# Side-chain changes in a minibinder against a nucleotidyl transferase domain

The target is a polymerase nucleotidyl transferase domain-containing protein.

Target sequence: MCPRGVKKMDIEIIKKKSAPVFKKYGIQSAAVFGSAARGENGPDSDIDFLVRLGDEMGVYKFIGLKYDLEDALGKNVDLVSDRAINKYIKPYIEKDLTLIYER

Starting minibinder sequence: NPNILSPGELEAEPMAIWKRKHRRFIRTLEKVYAIMKENPNESVEKLGELIFEILKEEGIEASEEEIEALIAQQ

Modelled complex:
């Protein structure tokens, strides 16, 4: 149940608003995970993205991508590169993945 | 890179622990981003010094090569 009259953002809205940003940064693919993927996100919840970069991306572009996503979505974003997850945490992330963008 | 989780951490609450470490890492990268944005014409040597200080404050060890890689990938 959504609290306090603020609507949660659903997957289709996330896809629509984030796609131009992912295209701008040349992202290979992106998926949501965590509470947003499970439909459990609240109005103040971060949106968790797992992104596949394709090419190496430096701090300036990676953090710039995070901020541009936050501006487009009006929500805080937790951005995770596919290269940053290890074998022990991977099953916890992958169980809830929803693909939202693919180049 | 965040610390690798131990077997005990994996059994207790691995996503919560990992997420906390990951958010700390991202906050560190945001500080690095701010330095790079505020100093667009600064030398690699000076940026490296500033970034090293941020990483040291956060308890992150990084080689000169790793710091240069952060700068060179923009």
């Amino acid at each position: 149940m959504c609290p306090r009259g603020v609507k949660k953002m659903d997957i289709e809205i996330i896809k629509k608003k984030s796609a131009p940003v992912f295209k701008k940064y040349g992202i290979q693919s992106a998926a949501v995970f965590g509470s947003a993927a499970r439909g459990e996100n609240g109005p103040d919840s971060d949106i968790d993205f797992l992104v596949r970069l394709g090419d190496e991306m430096g701090v300036y572009k990676f953090i710039g991508l995070k901020y541009d996503l936050e501006d487009a979505l009006g929500k805080n974003v937790d951005l995770v590169s596919d290269r940053a997850i290890n074998k022990y945490i991977k099953p916890y992330i992958e169980k809830d993945l929803t693909l939202i963008y693919e180049r | 890179n965040p610390n690798i989780l131990s077997p005990g951490e994996l059994e207790a609450e691995p996503m919560a622990i990992w997420k906390r470490k990951h958010r700390r890492f991202i906050r560190t990268l945001e500080k690095v981003y701010a330095i790079m944005k505020e100093n667009p014409n600064e030398s690699v040597e000076k940026l490296g010094e500033l970034i090293f200080e941020i990483l040291k404050e956060e308890g992150i060890e990084a080689s000169e090569e790793e710091i240069e890689a952060l700068i060179a990938q923009q």

All structures and effects described here come from computational prediction, and none has been confirmed by experiment.

## Trial 1: R23P

Binder R23, in helix 1, forms salt bridges with target D46 and D78. Replacing it with proline is predicted to weaken binding. P23 makes no stable target contact, and the binder docks differently. Proline both removes the positive charge and tends to disrupt helices, so either could be responsible. The starting design remains the parent sequence, the best so far and the base for the next trial.

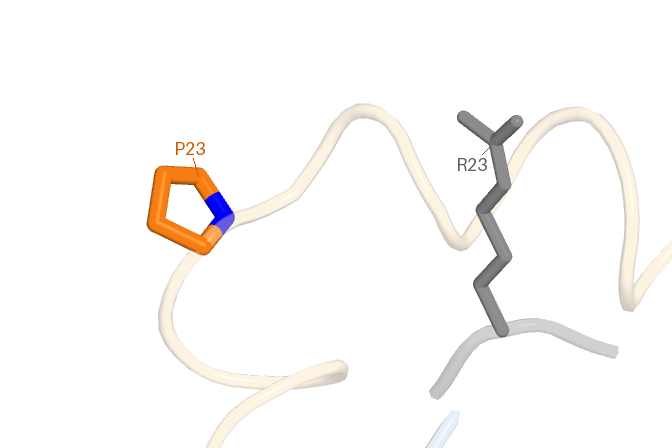
R23P, with the old binder overlaid on the new pose, the old side chain gray and the new one orange; target residues, blue in other close-ups, are too distant to appear. Throughout, dashed lines are the polar contacts of just the one model drawn; the text follows the consensus of the predictions, so the two can differ.

## Trial 2: P14R + W18H + K37Y

In binder helix 1, P14 rests against target Y92, W18 lies among target V80, I85, I89 and I93, and K37 grazes target Y60. Computed binding goes down sharply. The binder adopts another pose, with none of the new residues holding a contact. Losing tryptophan's broad ring from a hydrophobic patch is a plausible cause, although the changes cannot be separated.

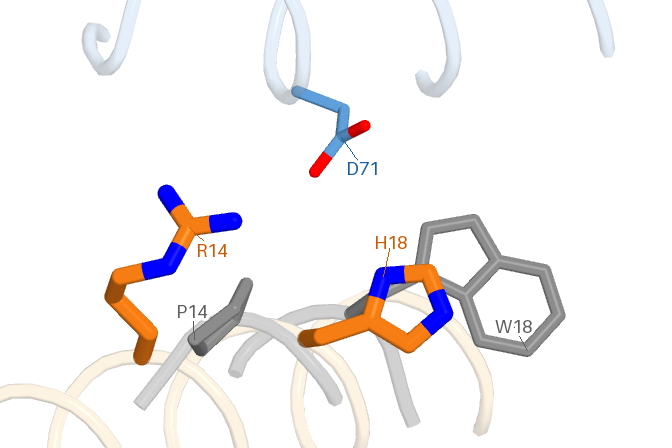
W18H and P14R with target D71, the old binder overlaid on the new pose.

## Trial 3: E30L

Binder E30, in helix 1, lies against target I63 and Y67, hydrogen-bonds to that tyrosine and forms a salt bridge with target K66. With leucine here, predicted binding is reduced. L30 still reaches target I63 and Y67 but cannot make the polar interactions. Their loss probably outweighs new contacts elsewhere, such as binder L29 with target F62.

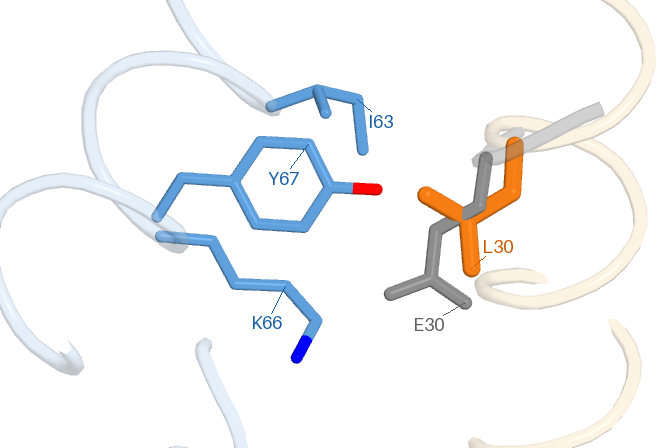
E30L beside target I63, K66 and Y67.

## Trial 4: K19L + Y33M + Q74V

In binder helix 1, K19 pairs with the charge of target D48, while Y33 spans target Y60, I63 and Y67. The binder's terminal Q74 also meets target Y60. This variant is a poorer predicted binder.

L19 trades the salt bridge for contact with target F33, M33 no longer reaches target Y67, and V74 stays on target Y60. The missing charge or aromatic ring may account for the drop.

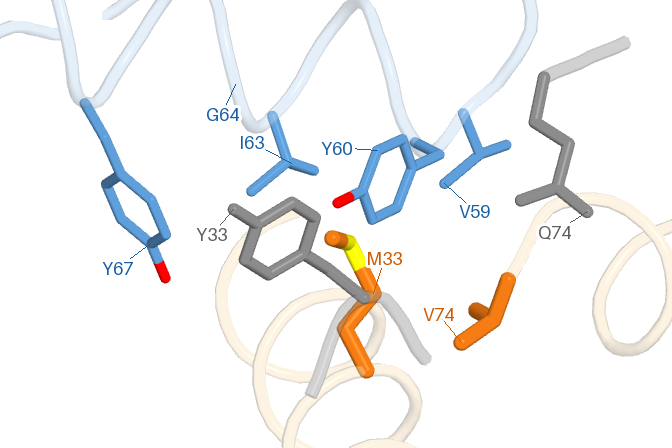
Y33M and Q74V with target V59, Y60, I63, G64 and Y67.

## Trial 5: P14Y + L29M + Y33F

Along binder helix 1, P14 contacts target Y92, L29 contacts target V59 and I63, and Y33 covers target Y60, I63 and Y67. The predicted effect is strongly negative. Y14 only brushes target I89, M29 loses target I63, and F33 loses target Y67. Thinner packing along the helix is a likely reason, with no single change clearly at fault.

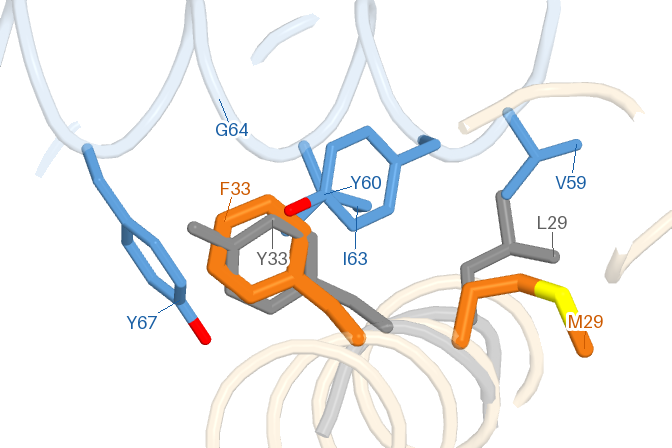
Y33F and L29M with target V59, Y60, I63, G64 and Y67.

## Trial 6: L10V

Binder L10 sits in the loop before helix 1 and touches target Y88. With the smaller valine, predicted binding is essentially unchanged. That contact gives way to a hydrogen bond from the V10 backbone to target Y92, suggesting that the leucine's packing is dispensable. The change is not kept.

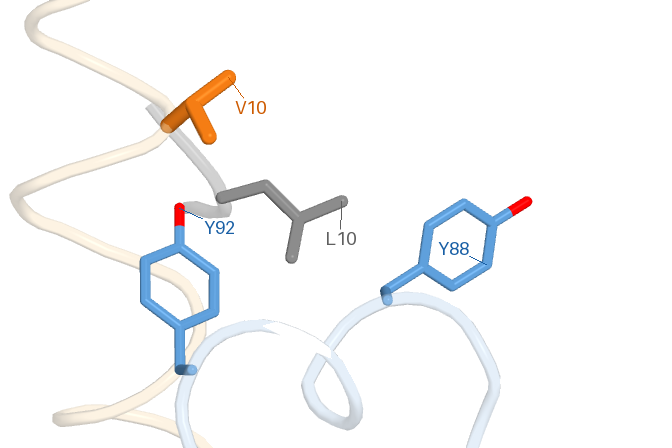
L10V near target Y88 and Y92.

## Trial 7: K37E

Binder K37, late in helix 1, makes only glancing contact with target Y60. Reversing its charge leaves computed binding about level. E37 lies against target Y60 and hydrogen-bonds to it, while binder L10 loses target Y88. A hydrogen bond at the rim may add little because it competes with water. The parent sequence retains K37.

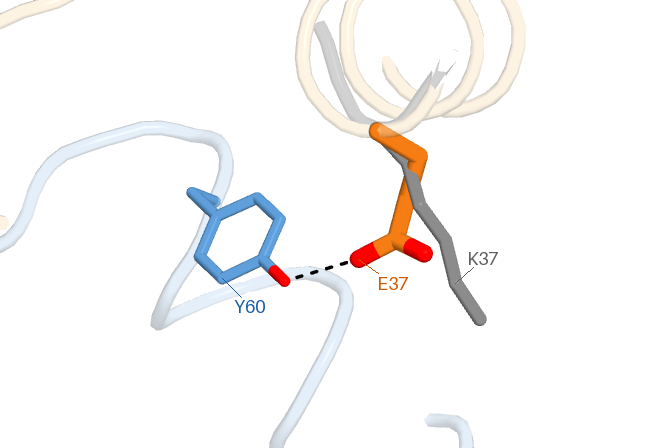
K37E beside target Y60.

## Trial 8: M15Y + W18F + V32K

In binder helix 1, M15 contacts target F33, I89, Y92 and I93, W18 contacts target V80, I85, I89 and I93, and V32 meets target V59. The combination is predicted to weaken binding greatly. The binder cannot be placed reliably, so its new contacts are unknown. Reshaping the hydrophobic anchors while putting a charge beside a target valine may spoil the fit.

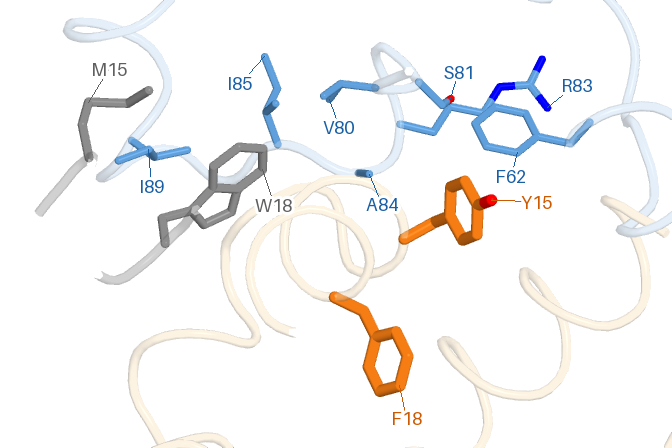
W18F and M15Y, overlaid on the earlier design's pose, with target residues including F62, V80, I85 and I89.

## Trial 9: L29A

Binder L29, in helix 1, presses against target V59 and I63. Shortening it to alanine is predicted to strengthen binding, and L29A enters the parent sequence.

A29 touches only target I63, but contacts change elsewhere. Binder Y33 reaches target G64, and binder W18 hydrogen-bonds to the backbone of target A84 while leaving target I85. The salt bridges from binder K19 to target D48 and binder R23 to target D46 disappear. A small, helix-favoring residue may let the helix settle more comfortably against the target.

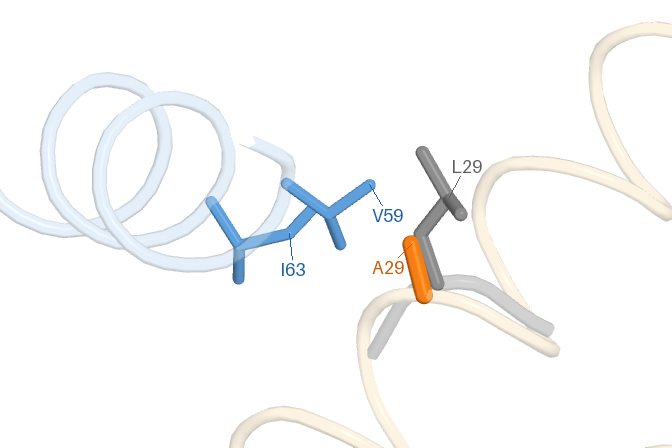
L29A facing target V59 and I63.

## Trial 10: E64L

Binder E64, in helix 3, has no lasting contact with the target. The predicted effect of leucine is neutral, and the change is dropped. L64 also stays out of the interface, which probably explains the result, although binder Q73 and Q74 rearrange their contacts around target G58 and Y60.

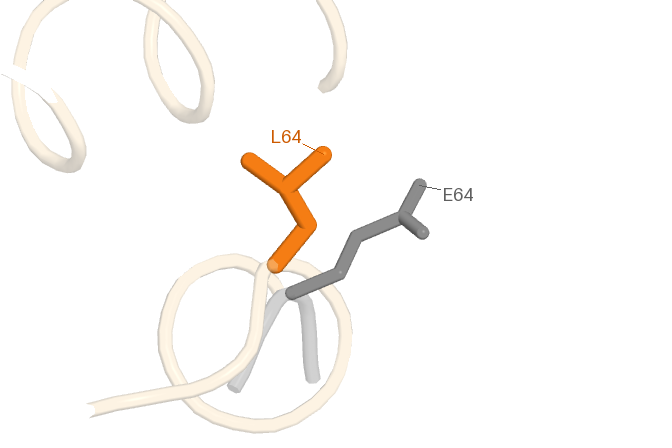
E64L, with no target residue near enough to draw.

## Trial 11: I26M + E30Q + V32I

In binder helix 1, I26 touches target K66, and E30 contacts target I63, K66 and Y67. Binder V32 by now has no persistent partner. Predicted binding is improved, and all three changes join the parent sequence.

M26 extends across target F62, I63 and K66, Q30 keeps only target I63, and I32 skims target V59. Binder A29 also reaches target V59, while binder P14 leaves target Y92. Flexible methionine may fill the hydrophobic surface well enough to offset the polar interactions lost with E30, but no trial tests it alone.

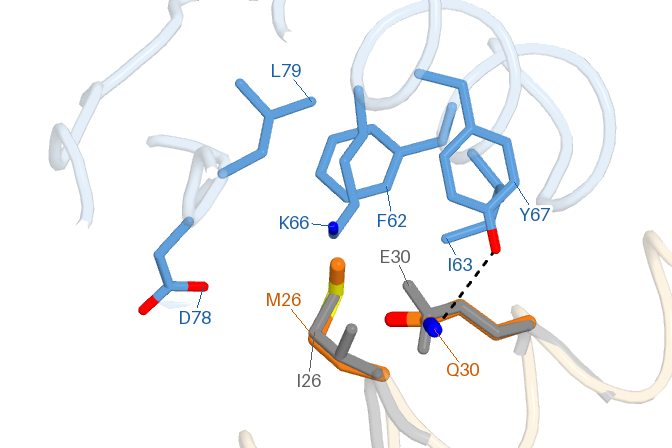
I26M and E30Q with target F62, I63, K66, Y67, D78 and L79.

## Trial 12: W18F + Y33I + Q73L

In binder helix 1, W18 sits on target V80 and I89 and bonds to the backbone of target A84, while Y33 covers target Y60, I63, G64 and Y67. Binder Q73, in helix 3, grazes target E56 and G58. The variant is a much poorer predicted binder.

The pose shifts. F18 keeps the hydrophobic contacts but lacks the ring NH for the hydrogen bond, I33 loses target G64 and Y67, and L73 lightly touches target Y60. Shrinking both large aromatic residues probably contributes.

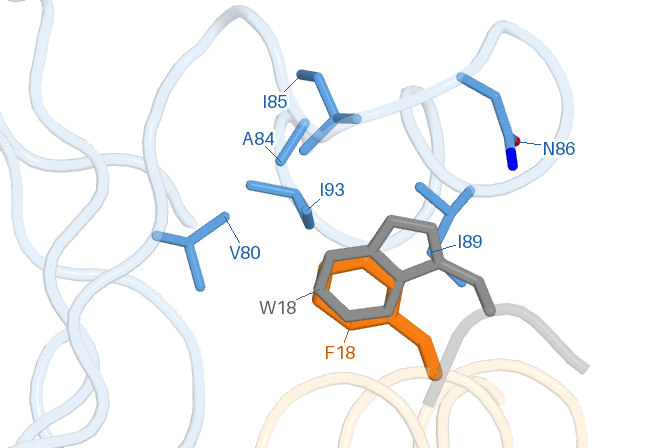
W18F with target V80, A84, I85, N86, I89 and I93.

## Trial 13: H22V + A29M + Q73N

In binder helix 1, H22 hydrogen-bonds to target D78 and leans on target V80, and A29 faces target V59 and I63. Binder Q73 has marginal contact with target E56 and G58. Predicted binding is severely reduced, and no dependable arrangement of the complex emerges. Valine cannot replace histidine's side-chain hydrogen bond, and methionine restores bulk at position 29, but these remain possible causes without contacts to support them.

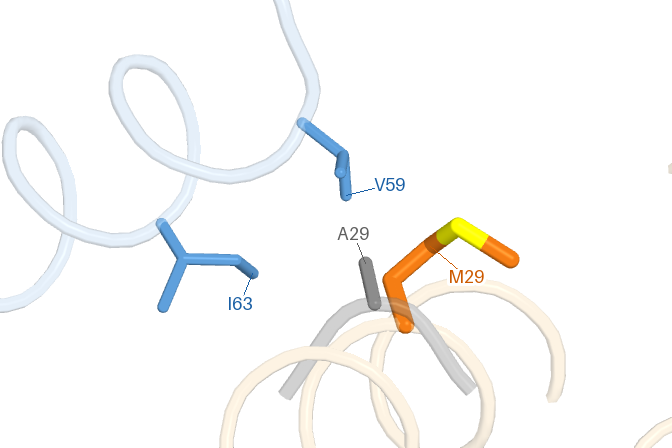
A29M beside target V59 and I63.

## Trial 14: A69R

Binder A69 lies in helix 3 without a consistent target contact. With arginine, predicted binding is about the same. R69 finds no partner either, so its size and charge seem to matter little here. The parent sequence keeps A69.

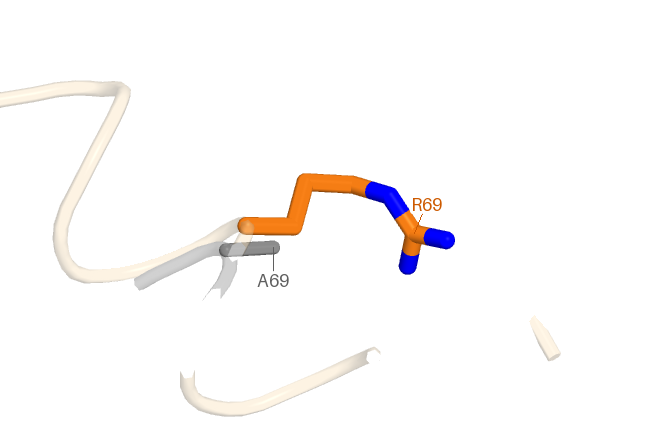
A69R, with no target residue within drawing distance.

## Trial 15: F25R + A29P + L70Q

In binder helix 1, F25 rests on target V59 and F62, and A29 on target V59 and I63. Binder L70, in helix 3, just reaches target V59. Computed binding goes down.

In a different pose, R25 forms salt bridges with target E70 and D71 and contacts target Y67. P29 meets target Y60 and I63, and Q70 hydrogen-bonds to the backbone of target V59. These contacts apparently fail to compensate for lost aromatic packing and possible helix strain from proline.

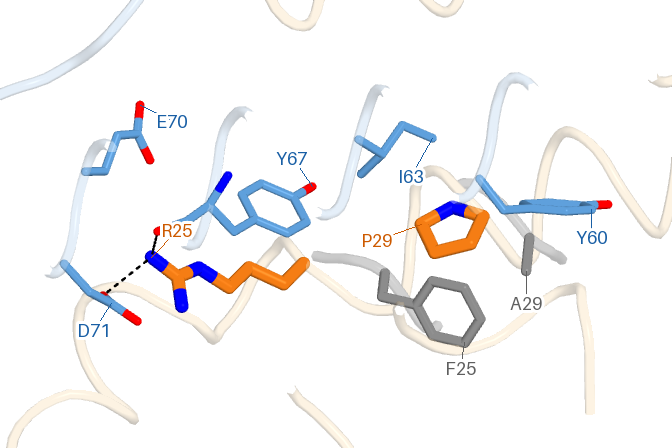
F25R and A29P with target Y60, I63, Y67, E70 and D71, the old binder overlaid on the new pose.

## Trial 16: F25L + A29N + Q30F

Binder F25, A29 and Q30, all in helix 1, together cover target V59, F62 and I63. The predicted effect is large and negative. The binder's placement is too uncertain to assign contacts. Polar asparagine may suit this hydrophobic surface poorly, and the altered shapes at 25 and 30 could add to the mismatch.

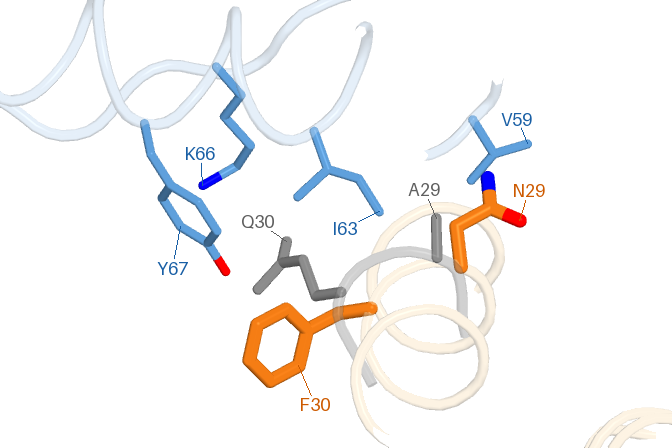
Q30F and A29N with target V59, I63, K66 and Y67.

## The final design and what this target favors

The best design comes from trial 11 and carries L29A + I26M + E30Q + V32I. It is a far better predicted binder than the starting design, and its interface is modelled with confidence.

Final sequence: NPNILSPGELEAEPMAIWKRKHRRFMRTAQKIYAIMKENPNESVEKLGELIFEILKEEGIEASEEEIEALIAQQ

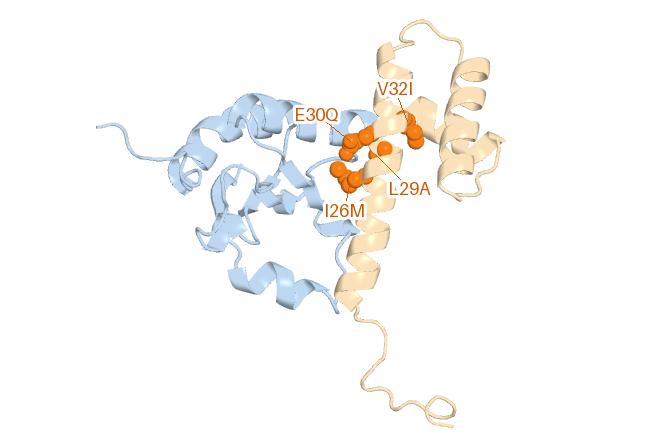
The whole final complex, with the target pale blue, the binder pale orange and side chains that differ from the start as orange spheres.

The predictions favor a binder that lays a largely hydrophobic helix face across the target. At one end, binder M15 meets target Y92, and binder W18 supplies a broad ring for target V80 and I89 plus a hydrogen bond to the backbone of target A84. Binder H22 offers a polar ring to target D78 and V80. Further along, binder F25 and M26 provide hydrophobic cover around target F62, binder Y33 spreads from target Y60 to Y67, and binder M36 adjoins target Y60. These preferences rest on modelled contacts and combined changes, so they are tentative individually.

Single changes give clearer guidance. At binder position 29, opposite target V59 and I63, the predictions favor small alanine over leucine. At position 30 they favor glutamate over leucine, and the final design's glutamine is also polar. Changes at binder positions 10, 37, 64 and 69 make little predicted difference.

The predictions argue against proline within the binding helix, larger residues at 29, and combinations that replace binder W18, H22, F25 or Y33. They favor a close fit along helix 1, with these rings retained around a small side chain at position 29.